The target was a MmcQ/YjbR family DNA-binding protein from Streptococcus.

Target sequence: MKAQDKIEFCKEVGQSLPGAKVYFRDGWDCFYFDLEGKYFAMMGVDEDAYITLKNNPDKNEELRQVYSDVIRPGYYTSKKHWNSIDLHAEEITSNMLEQLIKESYNLVFATLTKKGIVCLKQMKL

Starting antibody Fv, with heavy and light chains each numbered sequentially: VH: QVQLVQSGAEVKKPGASVKVSCKASGYEDDDPYIQWVRQAPGQGLEWMGEINTFSGRPEYTENFKDRVTMTRDTSTSTVYMELSSLRSEDTAVYYCAREVFSDTPPEFDTVWGQGTLVTVSS VL: DIQMTQSPSSLSASVGDRVTITCGASENIRSSLNWYQQKPGKAPKLLIYGISRLADGVPSRFSGSGSGTDFTLTISSLQPEDFATYYCQNSRSPPRTFGQGTKVEIK

All structures and effects on binding described here came from computation, not from experiment.

Trial 1 combined heavy D31N with light R53I and was predicted to bind more weakly than the starting design. Heavy N31 lay against target K79 as the aspartate had. Light I53 still touched target W28 but could not make the arginine's hydrogen bond to its backbone. Neither that loss nor either mutation could be singled out as the cause.

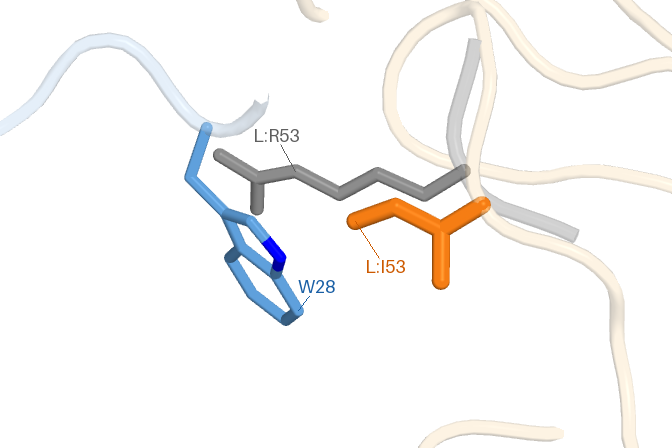
Light R53I beside target W28, with the old side chain in gray, the new one in orange and the target in blue. Dashes in these pictures mark polar contacts in a single prediction; some don't hold up in repeat predictions, and the text doesn't count them.

In trial 2, heavy F54I and heavy E99A were computed to be very unfavorable relative to the start. Heavy F54 had rested against target P57, D58, E61 and K80, and heavy E99 had formed a salt bridge with target K79. The variant could not be placed reliably on the target, perhaps because it lacked the ring, the charge or both.

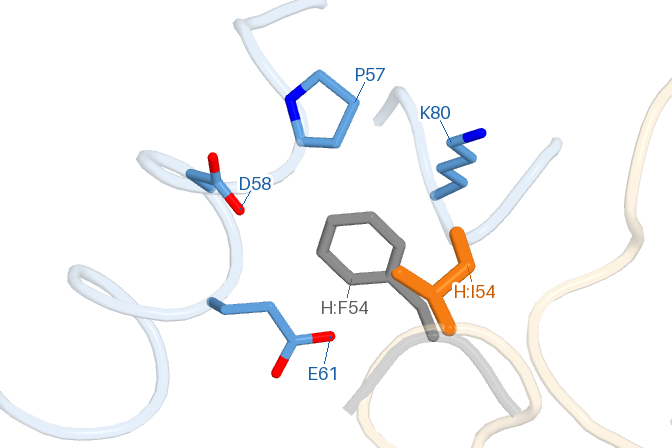
Heavy F54I, overlaid on the earlier design's pose, with target P57, D58, E61 and K80.

Trial 3 made heavy F54Y alone, and predicted affinity was higher than at the start. The ring stayed against target P57, E61 and K80, while the added hydroxyl allowed a hydrogen bond to target D58. That bond probably explained the gain, which came although heavy D30 lost its hydrogen bond to target H81. The mutation was carried forward.

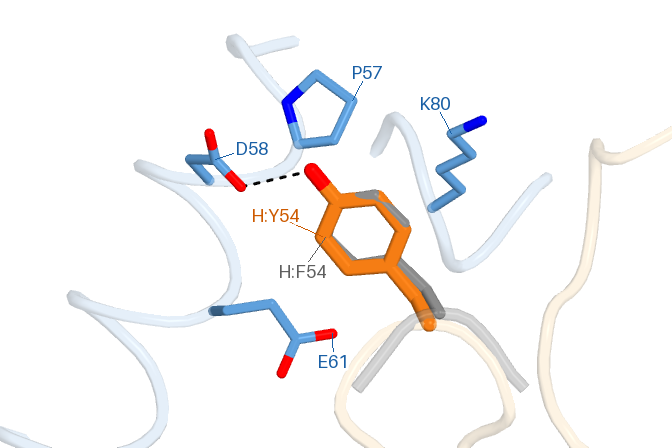
Heavy F54Y with target P57, D58, E61 and K80.

Heavy Y33W and light Y49L, paired in trial 4, were predicted to be very harmful to the best design so far. Heavy Y33 had contacted target P73 and K79, and the framework residue light Y49 had contacted target Y76. No dependable model of the complex emerged, so crowding by tryptophan and loss of aromatic contact with leucine remained only possible explanations.

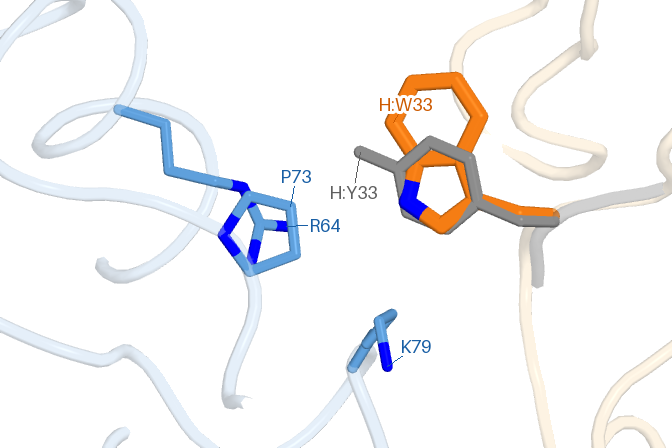
Heavy Y33W, overlaid on the earlier design's pose, with target R64, P73 and K79.

Trial 5 introduced heavy P106L and light S93R, which the calculation favored, and both were kept. Where proline had touched only target Y39, leucine also reached W28, Y32 and M42, an aromatic and hydrophobic patch suited to a larger nonpolar side chain. Light position 93 only grazed target R72 before and after, making leucine the likelier contributor, although it was not tested alone. Elsewhere, heavy D30 regained its bond to target H81, light Y49 met target W28, and the light R92 backbone bonded to target R72.

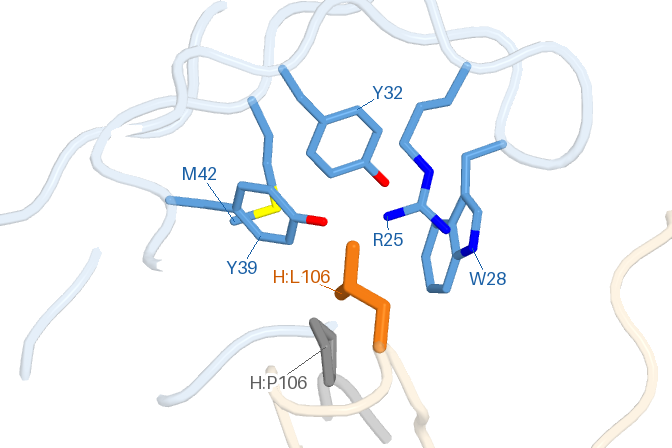
Heavy P106L among target R25, W28, Y32, Y39 and M42.

With light G50E in trial 6, predicted affinity was lower than for the best design so far. The backbone hydrogen bond to target Y76 persisted, and glutamate added contact with that residue. However, light Y49 left target W28, and hydrogen bonds from the light S31 backbone to target D48 and from heavy D30 to target H81 disappeared. Fitting a side chain here may have shifted the surrounding interface.

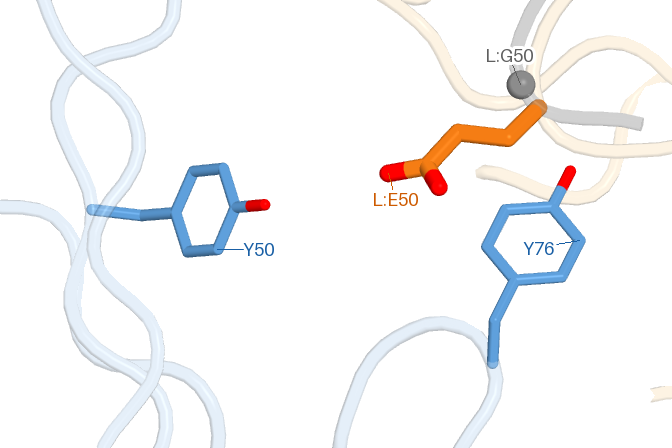
Light G50E near target Y50 and Y76.

Trial 7, light S31K with light S32V, was predicted to bind more tightly and became the best design so far. Lysine exchanged the serine's hydrogen bonds to target D48 for a salt bridge with D46. Valine settled against target Y75 and Y76, which light S32 had scarcely reached. Nearby, light N28 gained a hydrogen bond and light R30 a salt bridge to target D48, while light R92 traded its hydrogen bonds to target R72 and Y75 for one to the D69 backbone. Charge pairing and nonpolar packing could both have contributed.

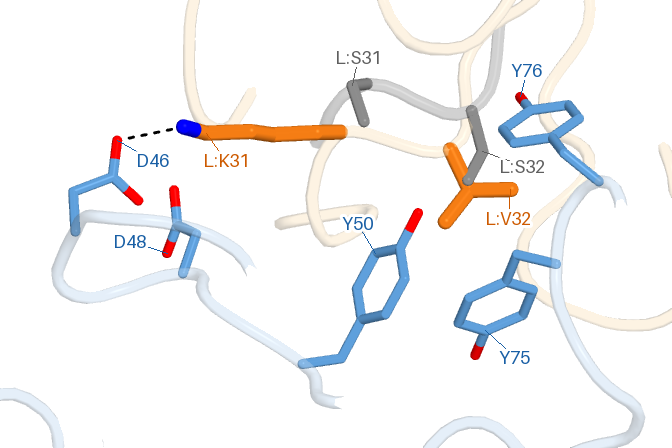
Light S31K and S32V with target D46, D48, Y50, Y75 and Y76.

In trial 8, heavy P105G and light R30I were disfavored by the calculation and dropped. Heavy position 105 had little target contact in either form. Light I30 lay against target D48, Y50 and Y75 but lacked the arginine's salt bridges to D48 and D86, and light K31 switched from target D46 to D48. Nonpolar contact may have been a poor substitute for charge at this acidic patch, though a more flexible heavy loop could also have mattered.

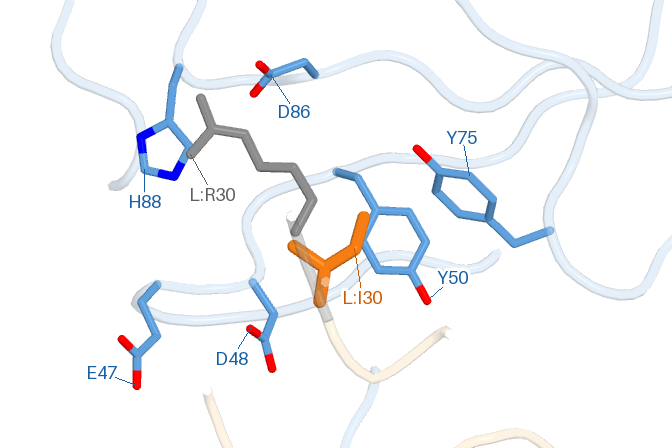
Light R30I with target E47, D48, Y50, Y75, D86 and H88.

Trial 9 tested light L33G with light R92P, a pair computed to be unfavorable against the best design so far. Light G33 preserved the backbone hydrogen bond to target Y76. Proline gave up the arginine's salt bridge and hydrogen bond to target D69 and most of its contact with Y75. The salt bridges from light R30 to target D48 and light K31 to target D46 also vanished, suggesting a wider disturbance to which either mutation might have contributed.

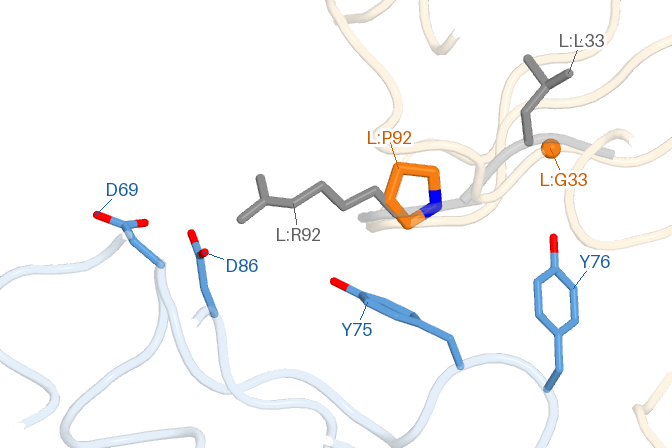
Light R92P and L33G with target D69, Y75, Y76 and D86.

Heavy T104D, in trial 10, was predicted to be harmless but brought no gain and was not kept. Neither threonine nor aspartate made a lasting contact with the target, which probably explained why the added charge mattered little.

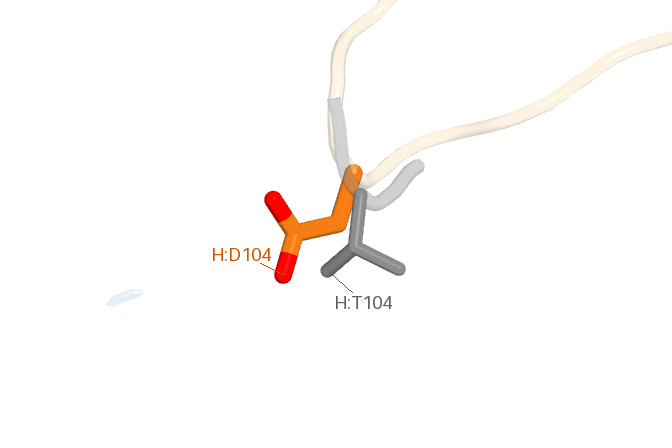
Heavy T104D, with no target residue close enough to be drawn.

Trial 11, heavy F101Y, left predicted affinity about the same and was not adopted. Phenylalanine had touched target Y39, Y76 and T77, whereas tyrosine touched T77 and S78 without forming a hydrogen bond to the target. Heavy D30 gained contacts with target K80 and H81 as light Y49 lost target W28, so the changes may have balanced.

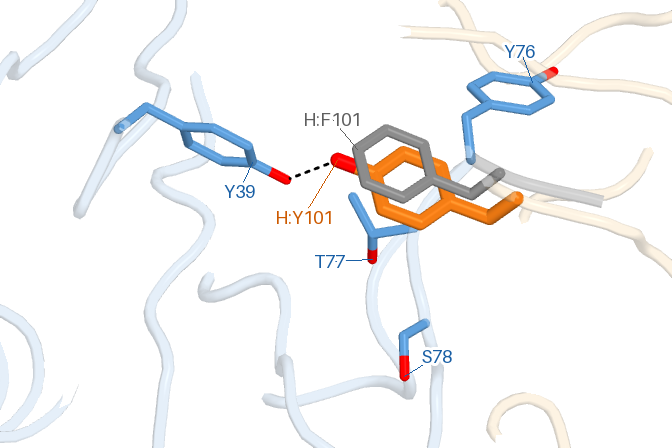
Heavy F101Y with target Y39, Y76, T77 and S78.

Trial 12 paired heavy E99D with heavy L106F and was computed to be roughly neutral, so neither was retained. The shorter acid still formed a salt bridge with target K79, and heavy D31 added another. Heavy F106 contacted target Y39 and M42, while leucine in the best design so far contacted W28 and Y32. The patch appeared to accept either hydrophobic side chain.

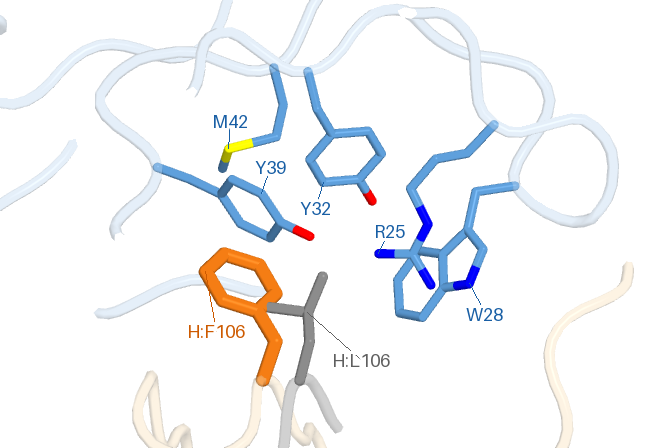
Heavy L106F among target R25, W28, Y32, Y39 and M42.

In trial 13, light R53M was predicted to be harmless, without displacing the best design so far. Methionine kept the contact with target W28 and lost the hydrogen bond to its backbone, suggesting that this bond was dispensable. The predicted loss in trial 1 might therefore have reflected the branched shape of isoleucine or the accompanying heavy D31N.

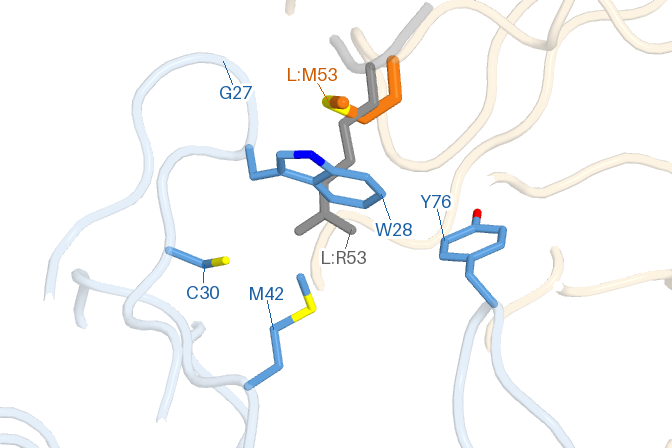
Light R53M with target G27, W28, C30, M42 and Y76.

Heavy E99Y and light G50I were made in trial 14, and predicted affinity was far lower than for the best design so far. The calculation found no trustworthy arrangement of the complex. Tyrosine could not replace the salt bridge to target K79, and isoleucine added bulk where the glycine backbone had bonded to target Y76. Either might have been responsible.

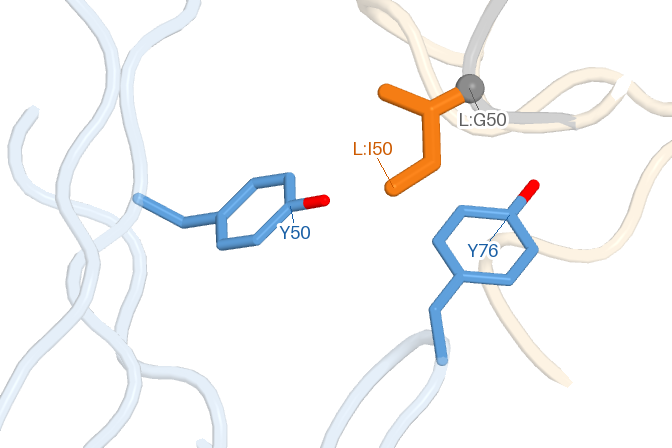
Light G50I, overlaid on the earlier design's pose, with target Y50 and Y76.

Trial 15 combined heavy D31Q with light V32I, which made little difference to predicted binding and were not kept. Glutamine replaced the aspartate's packing against target K79 with hydrogen bonds to the T77 and K79 backbones. Isoleucine reached target Y50 as well as Y75 and Y76. Heavy D30 moved from target H81 to S78 and K80, light R30 lost its salt bridge to target D48, and light Y49 left target W28, possibly offsetting the additions.

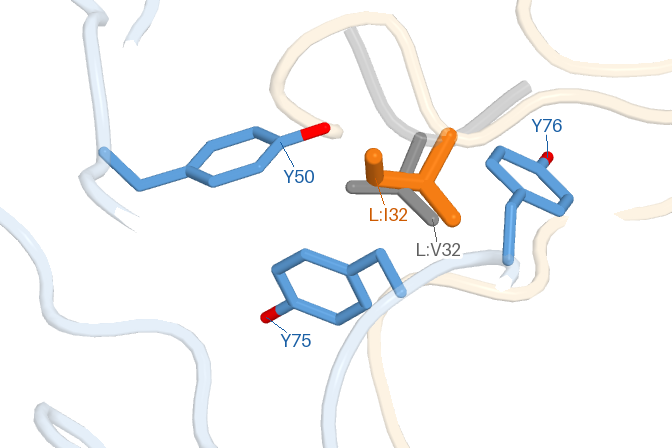
Light V32I with target Y50, Y75 and Y76.

Trial 16 made light R30N alone, which was predicted to be harmful to the best design so far. Asparagine lost the salt bridges to target D48 and D86 and only brushed that surface. Light N28 also lost its bond to target D48, and light K31 again moved from target D46 to D48. Together with trial 8, this suggested that the site preferred a long, positively charged side chain.

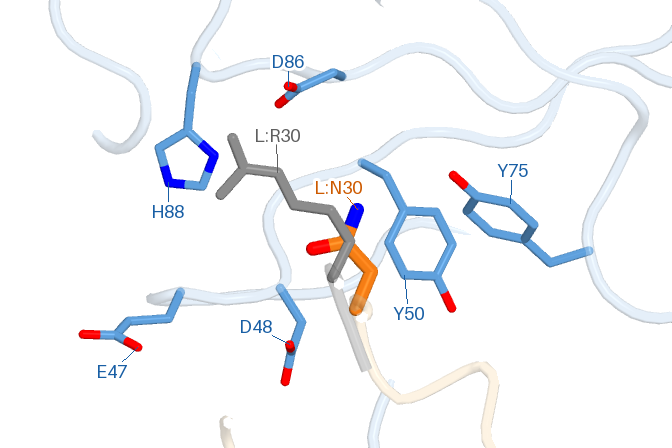
Light R30N with target E47, D48, Y50, Y75, D86 and H88.

The best design overall came from trial 7. It carried heavy F54Y and P106L with light S31K, S32V and S93R, had a confidently modelled interface, and was predicted to bind far more tightly than the start.

Final design: VH: QVQLVQSGAEVKKPGASVKVSCKASGYEDDDPYIQWVRQAPGQGLEWMGEINTYSGRPEYTENFKDRVTMTRDTSTSTVYMELSSLRSEDTAVYYCAREVFSDTPLEFDTVWGQGTLVTVSS VL: DIQMTQSPSSLSASVGDRVTITCGASENIRKVLNWYQQKPGKAPKLLIYGISRLADGVPSRFSGSGSGTDFTLTISSLQPEDFATYYCQNSRRPPRTFGQGTKVEIK

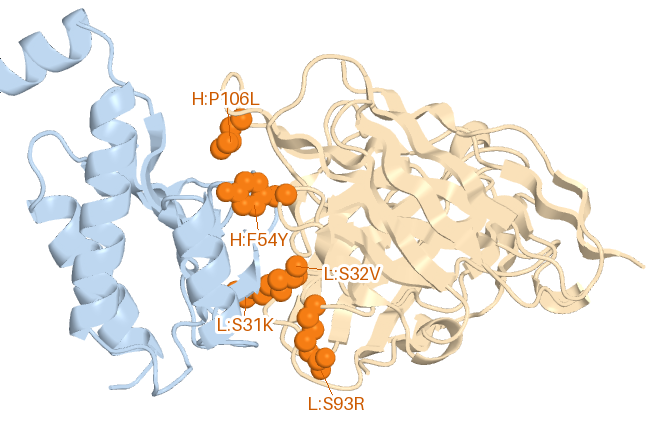
The final complex, with the target in pale blue, the binder in pale orange and side chains that differ from the start as orange spheres.

On the light chain, the predictions favored positive side chains facing the target's aspartates: R30 toward target D48 and D86, K31 toward target D46, and R92 toward target D69. They also favored valine or isoleucine at light position 32, against target Y75 and Y76. Target Y76 was further enclosed by light N34 and Y49, the backbones of light L33 and G50, and heavy F101 and F108.

On the heavy chain, they favored tyrosine at position 54 to reach target D58, a sizeable hydrophobic residue at 106 for the patch around target W28 and Y39, and an acid at 99 for target K79. Heavy positions 101 and 104 and light position 53 each tolerated a substitution without predicted gain.

The calculations argued against removing the charge at light position 30 or enlarging light G50. Removing the acid at heavy 99, losing the ring at heavy 54 or light 49, enlarging heavy Y33, and placing glycine at light 33 or proline at light 92 also appeared risky, although each was tested only alongside another mutation.